Biochemist: The target is a RelE/ParE family toxin of a type II toxin-antitoxin system from Bacteroidota, and the binder is a nanobody.
Target sequence: MYSLNIRLLAKEDIQEIVDYYDEKVPTVTDKFLTALFSDIELLKKNPLLFEKKYRDTRVRFMKHFPFGVHYRLVNNKVEILAVLHTSRNPKIWEER
Starting nanobody sequence: EVQLVESGGGLVQAGGSLRLSCVASGITIGDNVMAWYRQPPGNERDWVATIADNIELYADSVKGRFTVSRDNAKNTLYLQMNSLEPEDTATYYCWDFTNKIWGQGTLVTVSS

Folding the sequences together gives this model.
């Protein structure tokens, strides 16, 4: 199992999503966090499971939520770079 | 035996502070994704805070007042609760996302 590093911008992404659900549909917040961290645990076990999408960055598209978890394997760490809505412009991905 | 045991709950006046502890035994919490939840009387269990590696996430209702942390040497998760309000009254539970284990809970009562 690889160690984890969630970068500051990814933390801000996650907090924004949580804030949105807490305001709009609070019962969904727990489901989102459970799904997100289940996906992150999968990445810690098998970070090569998903293909590279740009540069060395890979994306896990969440099954039941409209977000992708953008990550890299760096020095035996799974680095979470971003959690972005799947409809966002791909140029935004490359700036992260 | 594998368990999470919360402590530090009690009766406190509004504006006061408490620090909750969650001691793990039979497992090592290490870098696990850990969380605090609370169940107000007669209500569903609500998410409070999560700690994952180097980040902390907070429910809007506690942001700026509560701080989640951990001490891996003591195998313990903490919740520092400041500026407590009567709405914070609940049974507080710790949760290990990695091992999928709940603690037994500790009651916090905030009087006005």
């Amino acid at each position: 199992m690889y160690s984890l590093n969630i970068r500051l911008l990814a933390k801000e992404d996650i907090q924004e999503i949580v804030d949105y659900y807490d305001e709009k549909v609070p019962t969904v917040t727990d489901k989102f966090l459970t799904a997100l961290f289940s996906d992150i645990e999968l990445l810690k076990k098998n970070p090569l499971l998903f293909e590279k999408k740009y540069r060395d960055t890979r994306v896990r598209f969440m099954k039941h939520f409209p977000f992708g978890v953008h990550y890299r394997l760096v020095n035996n760490k799974v680095e979470i770079l971003a959690v972005l809505h799947t409809s966002r412009n791909p140029k935004i991905w490359e700036e992260r | 035996e594998v368990q999470l045991v919360e402590s530090g709950g009690g009766l406190v006046q509004a504006g006061g502070s408490l620090r909750l502890s969650c001691v793990a035994s039979g497992i090592t919490i290490g870098d696990n994704v850990m969380a605090w939840y609370r169940q107000p009387p007669g209500n569903e269990r609500d998410w409070v805070a999560t700690i994952a590696d180097n980040i902390e996430l907070y429910a809007d209702s506690v942001k700026g007042r509560f701080t989640v942390s951990r001490d891996n040497a003591k195998n313990t998760l903490y919740l520092q609760m400041n500026s407590l309000e009567p709405e914070d009254t609940a049974t507080y539970y710790c949760w290990d996302f990695t091992n999928k284990i709940w603690g037994q809970g500790t009651l916090v009562t905030v009087s006005s």
Residues are counted straight along each chain, so these are not standard antibody numbers. Where does the nanobody sit?

Structural biologist: On a patch of the toxin built from strand residues L4, N5 and I6 and helix residues running from K11 to K44, with F37 near the middle. From the binder's CDR2, N54 hydrogen-bonds to N5 and to the backbone of I6, while I55 and L57 supply greasy contacts. F97 in CDR3 packs on T34 and F37. At the framework edge, Y37 hydrogen-bonds to D30, W47 packs on V18, T29 and L33, and K63 forms a salt bridge with D19. Nobody has made or tested any of these binders; the structures and the effects on binding are all computed.

Biochemist: Step one is N54Y/I55G, in CDR2. N54 makes those hydrogen bonds to N5 and I6, and I55 packs on I6 and K11. Is the pair likely to hurt the interaction with the target?

Structural biologist: No, predicted binding stays about the same, so the starting design remains the baseline. The modelled pose shifts. Y54 packs on L4, I6, F37, I40 and K44 and hydrogen-bonds to E41, while G55, with no side chain, touches nothing steadily. Perhaps the tyrosine's new contacts offset what the other changes give up.

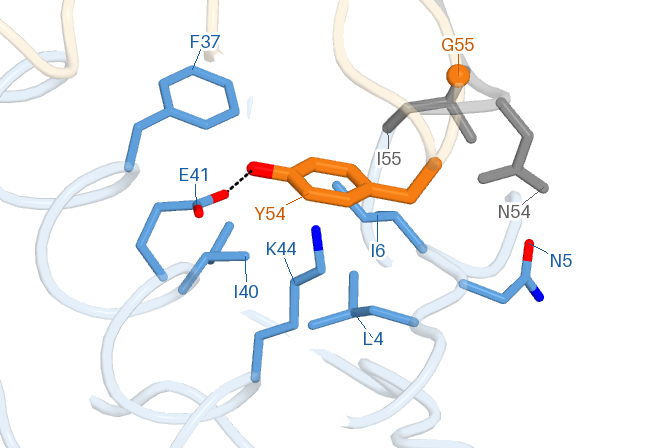
N54Y/I55G with L4, N5, I6, F37, I40, E41 and K44 of the target, the old binder laid onto the new pose; old side chains are gray, new ones orange and target residues blue. These views use one predicted model apiece and draw its polar contacts as dashes; the text goes by what most predictions agree on, which may be fewer bonds.

Biochemist: Next, F97W in CDR3, starting from a phenylalanine that packs on T34 and F37. I'm worried it might wreck binding. Should I be?

Structural biologist: No, it is predicted to improve binding, and F97W joins the baseline. W97 keeps T34 and F37 and adds S38, plausibly because its aromatic surface is larger. Elsewhere in the model, D53 gains a salt bridge with K44.

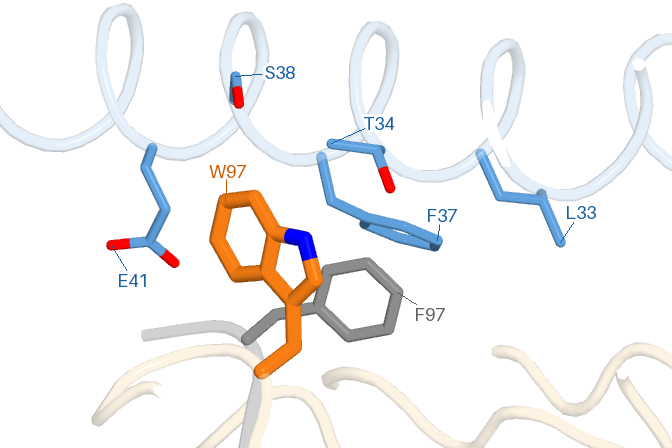
F97W, with target residues L33, T34, F37, S38 and E41.

Biochemist: Then a triple replacement: G30S in CDR1 with T98N/N99T in CDR3. In the current baseline, none of the three old residues has a steady contact with the target. What does the set do to binding?

Structural biologist: It strengthens binding, by prediction, and all three replacements are carried forward. The contacts don't say why: S30 and T99 still touch nothing steadily, and N98 only grazes E41. Nor can the gain be assigned to any one of them.

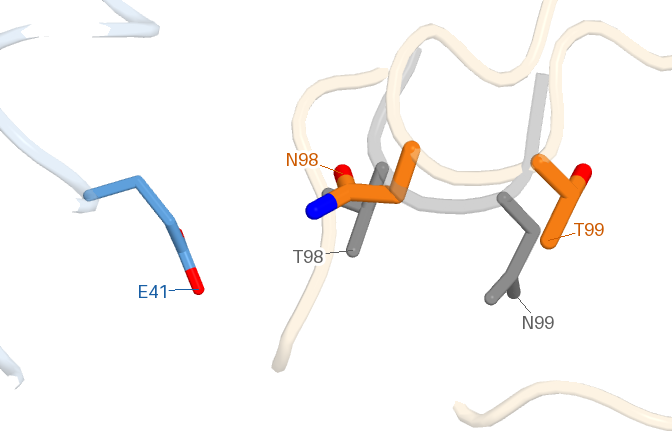
T98N/N99T, with target residue E41.

Biochemist: Now D53W/I55V, both in CDR2. D53 packs on L4 and pairs with K44; I55 packs on I6, K11, I14 and F37. Harmful or helpful?

Structural biologist: Harmful, apparently: predicted binding is worse, and the baseline stands. W53 does spread over L4, I6, F37, I40, E41 and K44, but the salt bridge is gone, and the smaller V55 keeps only I6 and K11. Those losses may outweigh the tryptophan's contacts, though the two replacements can't be separated.

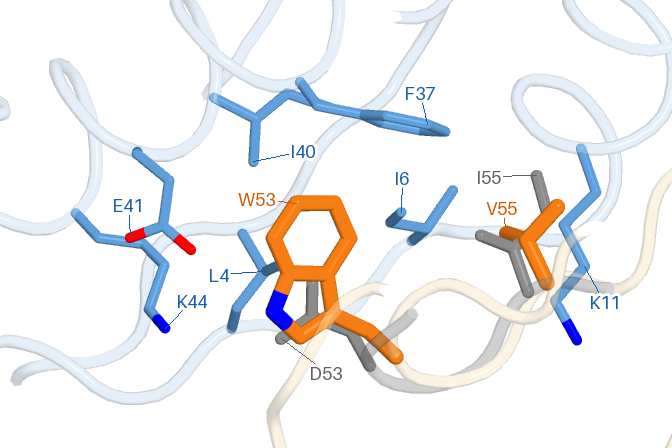
D53W/I55V, with target residues L4, I6, K11, F37, I40, E41 and K44.

Biochemist: I55E comes alone, at the same isoleucine with its contacts to I6, K11, I14 and F37. Does this variant outperform the baseline at binding?

Structural biologist: No, it is predicted to do far worse, and it is dropped. The modelling doesn't settle on a way for it to bind, so there are no new contacts to read. A likely reason is that a negative charge is a poor fit among I6, I14 and F37, even with K11 nearby.

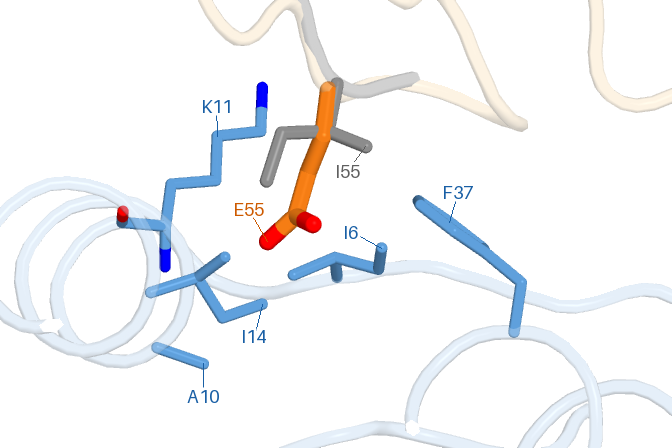
I55E laid onto the earlier design's pose, with target residues I6, A10, K11, I14 and F37.

Biochemist: Next is N54E/W97Y. N54 hydrogen-bonds to N5 and the I6 backbone, and its own backbone bonds to K11; W97 packs on T34, F37 and S38. Is the pair likely to hurt the interaction?

Structural biologist: Yes, it is expected to weaken it, and the baseline doesn't change. E54 still packs on L4, N5 and I6 and keeps the backbone bond to K11, but its side chain loses both hydrogen bonds. Y97 reaches L33 and T34, no longer F37 or S38. Either loss could contribute; the pairing hides which matters more.

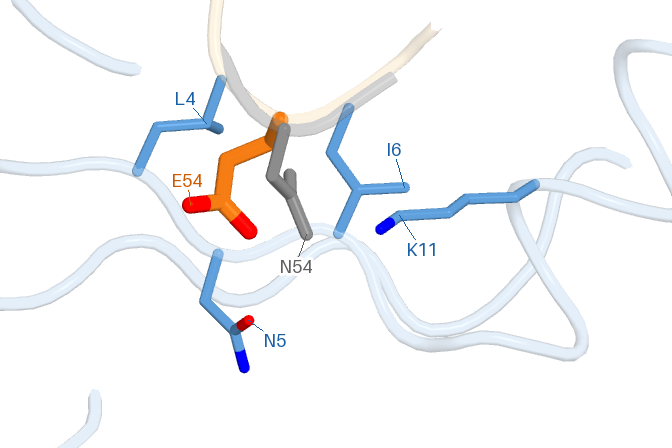
N54E, with target residues L4, N5, I6 and K11.

Biochemist: D53Y/W97F returns position 97 to phenylalanine. D53 has its contact with L4 and its salt bridge with K44, and W97 packs on T34, F37 and S38. Should I worry that this wrecks binding?

Structural biologist: No, predicted binding improves, and both replacements enter the baseline. Y53 packs on L4, I6, F37, I40 and E41 and hydrogen-bonds to E41, while F97 holds the same three residues as the tryptophan. The broad tyrosine contact probably more than repays the lost salt bridge, though the two changes were only judged together.

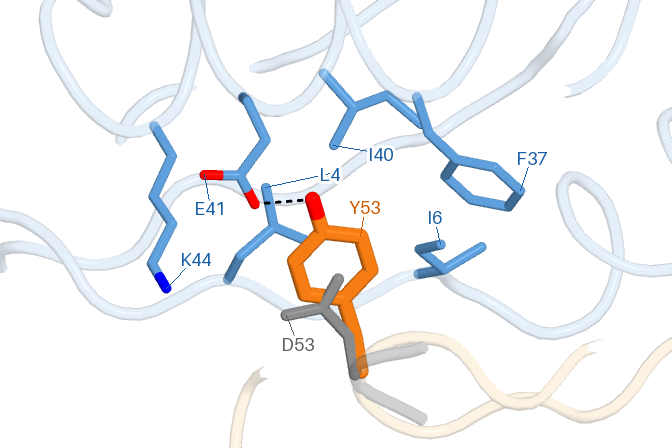
D53Y, with target residues L4, I6, F37, I40, E41 and K44.

Biochemist: Y53E then replaces that new tyrosine, which covers L4, I6, F37 and I40 and bonds to E41. What does it do to binding?

Structural biologist: It weakens binding severely, according to the predictions, so Y53 stays. E53 just grazes L4, and F97 loses S38. As the only replacement, it points to the tyrosine itself: a short, charged side chain can't cover the greasy residues as an aromatic ring does, and it brings a negative charge towards E41.

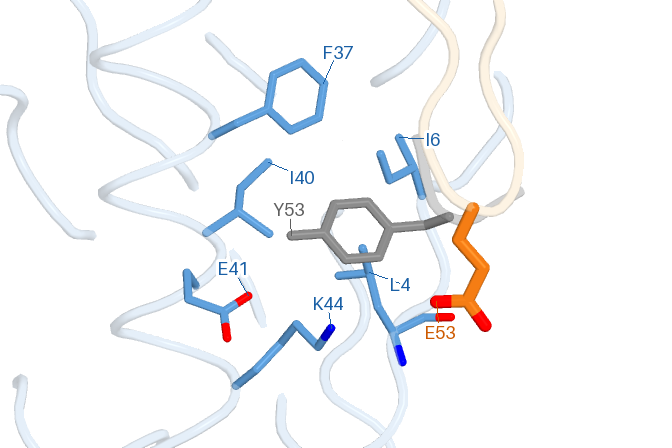
Y53E, with target residues L4, I6, F37, I40, E41 and K44.

Biochemist: N54K is another lone replacement. N54 hydrogen-bonds to N5 and the I6 backbone and packs on both residues. Harmful or helpful?

Structural biologist: Harmful, apparently, with predicted binding worse, though not drastically so. N54 is kept. K54 has no steady contact with the target, and Y53 loses F37. Lysine probably can't replace the asparagine's compact, polar fit.

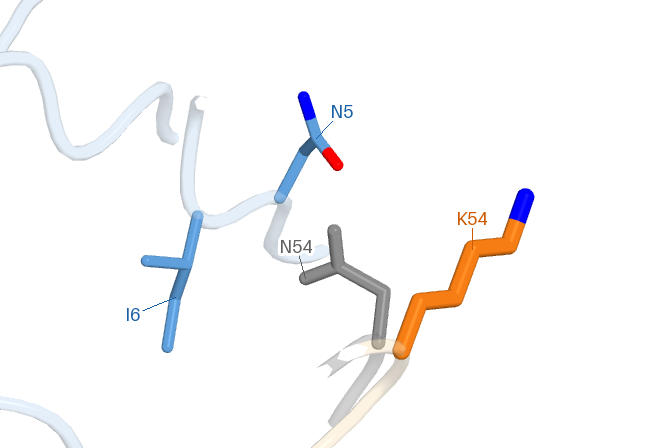
N54K, with target residues N5 and I6.

Biochemist: Y53L/E56Y puts leucine in place of the tyrosine over L4, I6, F37, I40 and E41, and tyrosine in place of E56, which only brushes K11 and Q15. Does it outperform the baseline?

Structural biologist: No, it falls far short in the predictions, and the baseline holds. L53 packs on L4 alone, and Y56 merely brushes Q15. Leucine is greasy but smaller, and it has no hydroxyl to bond with E41, which probably accounts for part of the drop.

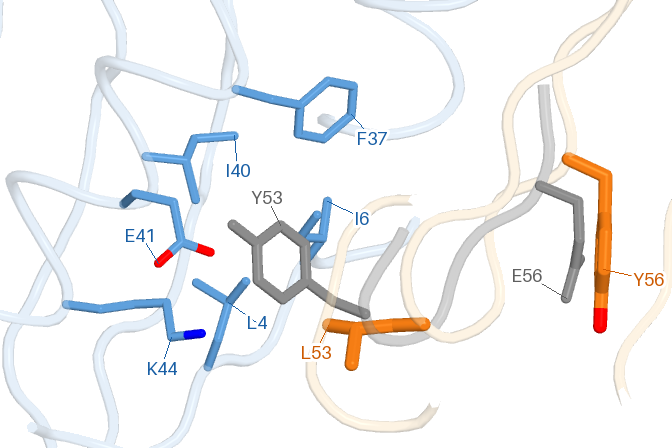
Y53L/E56Y, with target residues L4, I6, F37, I40, E41 and K44.

Biochemist: V33I/Y53T enlarges a CDR1 valine that packs on F37 and shrinks the tyrosine with its wide contact and E41 bond. Is that likely to hurt the interaction?

Structural biologist: Yes, a large loss is predicted, and neither replacement is kept. I33 gains ground, packing on L4, F37, I40 and E41, but T53 has only a hydrogen bond to the backbone of L4. The likeliest reading is that the small threonine gives up more than the isoleucine adds.

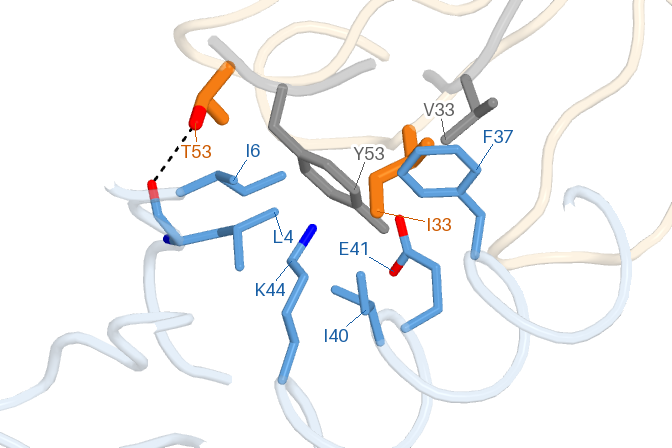
V33I/Y53T, with target residues L4, I6, F37, I40, E41 and K44.

Biochemist: N54H/Y58Q comes next. N54 has its bonds to N5 and I6, and Y58 bonds to Q15 through its backbone. Should I be worried?

Structural biologist: Yes, binding is predicted to be far worse, so both old residues stay. Yet H54 keeps every listed contact of N54, and Q58 keeps the backbone bond to Q15. The contacts don't explain this result.

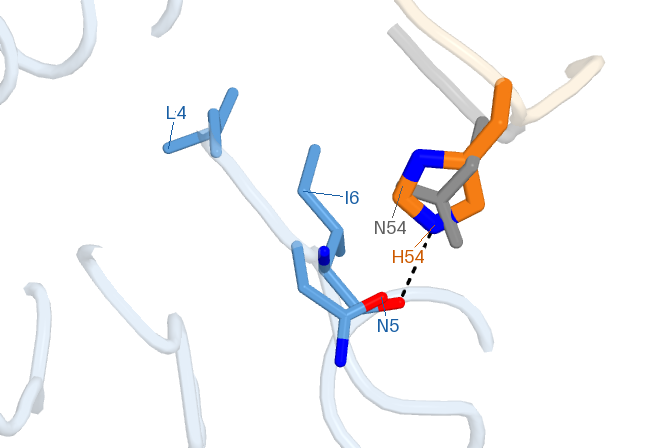
N54H, with target residues L4, N5 and I6.

Biochemist: Then Y53R/Y58A/F97M: the broad CDR2 tyrosine, the residue with the backbone bond to Q15, and the phenylalanine on T34, F37 and S38. What does the trio do to binding?

Structural biologist: It weakens it greatly, by prediction, and the baseline is unchanged. No dependable pose emerges, so the new contacts are unknown. Two aromatic side chains leave the F37 region at once, a plausible cause, but the three effects can't be told apart.

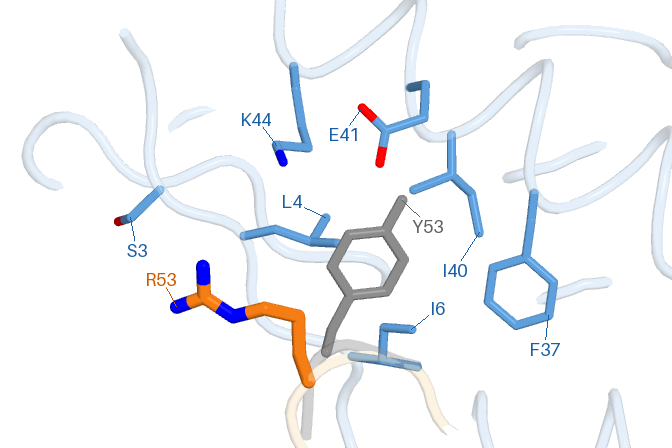
Y53R, with target residues S3, L4, I6, F37, I40, E41 and K44.

Biochemist: D31M/Y53I/F97Y changes a CDR1 aspartate that scarcely meets K44, along with the same tyrosine and phenylalanine. Harmful or helpful?

Structural biologist: Harmful, apparently, and by a wide margin in the predictions; nothing is carried forward. M31 makes no steady contact, I53 only grazes L4, and Y97 keeps T34 but loses F37 and S38. The lost packing around F37 probably matters, whichever replacement costs most.

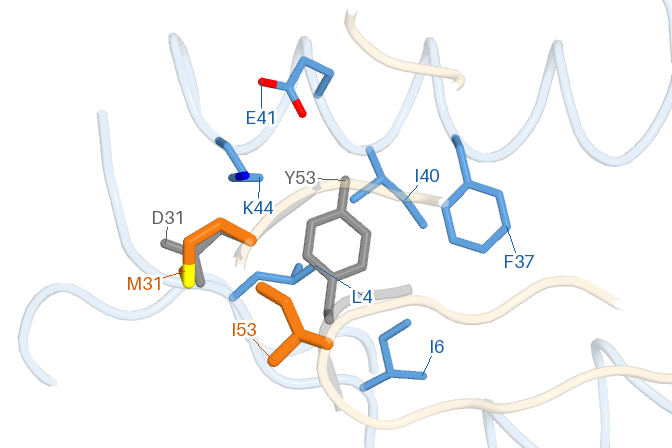
Y53I/D31M, with target residues L4, I6, F37, I40, E41 and K44.

Biochemist: D31W/I55E/Y58T touches D31 near K44, I55 on I6 and K11, and Y58 with its backbone bond to Q15. Does it outperform the baseline?

Structural biologist: No, it is predicted to do far worse, and the baseline stays put. Again there is no trustworthy pose to read. I55E alone had a similarly large predicted cost, so its charge may be enough to explain this, but the other two replacements aren't cleared.

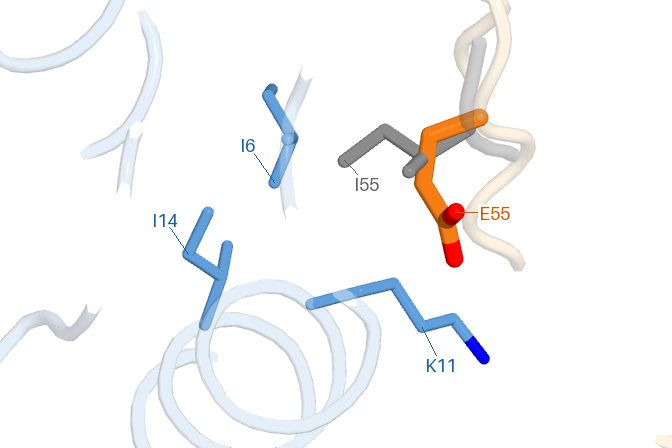
I55E laid onto the earlier design's pose, with target residues I6, K11 and I14.

Biochemist: And Y53S/L57S/F97H? Y53 and F97 have the contacts we've covered, and L57 packs on I14, Q15 and F37. Is this likely to hurt the interaction?

Structural biologist: Yes, a large loss is predicted, and the baseline survives. The model offers no reliable placement for the variant. Three greasy contacts give way to smaller or more polar side chains, which fits the loss without ranking the three.

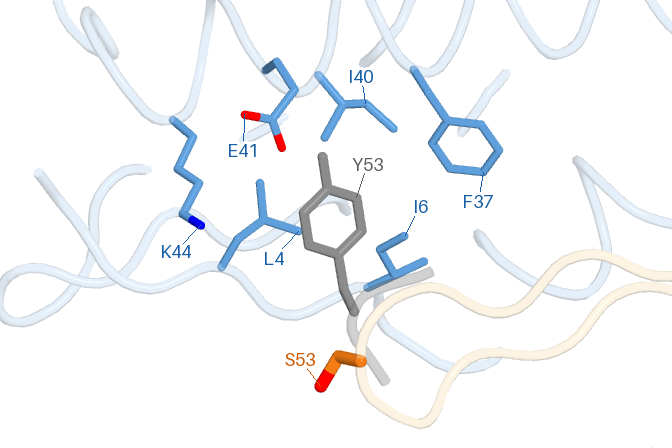
Y53S laid onto the earlier design's pose, with target residues L4, I6, F37, I40, E41 and K44.

Biochemist: So which design comes out on top?

Structural biologist: The one from the D53Y/W97F step. Against the start it carries G30S, D53Y, T98N and N99T, with F97 back in its original form, and its predicted binding is far better.
Final nanobody sequence: EVQLVESGGGLVQAGGSLRLSCVASGITISDNVMAWYRQPPGNERDWVATIAYNIELYADSVKGRFTVSRDNAKNTLYLQMNSLEPEDTATYYCWDFNTKIWGQGTLVTVSS

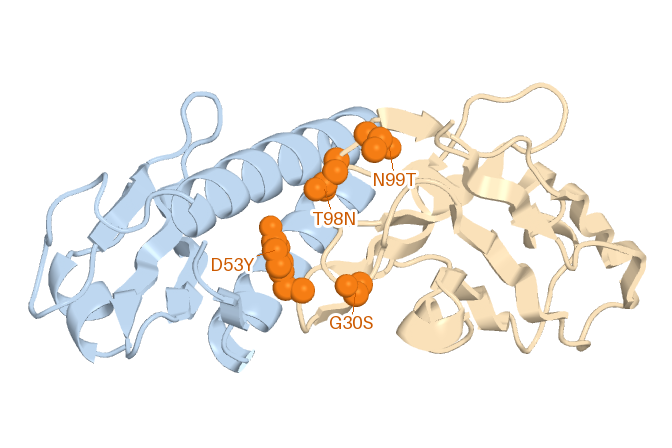
The whole final complex, target pale blue and binder pale orange, with the side chains that differ from the start as orange spheres.

Biochemist: What does this target want from a binder, then?

Structural biologist: The predictions favor a broad aromatic at position 53, over L4, I6, F37 and I40, with a hydroxyl that can bond to E41. Tyrosine does best there. Glutamate fails on its own evidence; leucine, threonine, isoleucine, arginine and serine fail only in combinations. Tryptophan lost alongside I55V, so size alone isn't a guarantee.

Position 54 favors a compact, polar asparagine facing N5 and I6. Lysine is worse by itself, while glutamate and histidine lose in company, histidine without a visible reason. Tyrosine held level alongside I55G, but in a shifted pose.

Biochemist: And the greasy positions?

Structural biologist: At 55, keep isoleucine against I6 and K11, and above all avoid a negative charge. Valine remains unresolved, and glycine was tolerated only with N54Y. At 97, the predictions favor phenylalanine or tryptophan against T34, F37 and S38. Tryptophan beat phenylalanine early on, but phenylalanine returned together with D53Y, so their order is open. Tyrosine, methionine and histidine appear there only in losing combinations.

L57 is best left greasy, though its serine replacement was never isolated. Y37, W47 and K63 hold the framework edge and were never varied, so keeping them is the cautious choice. G30S/T98N/N99T helped as a set, for reasons the contacts don't show.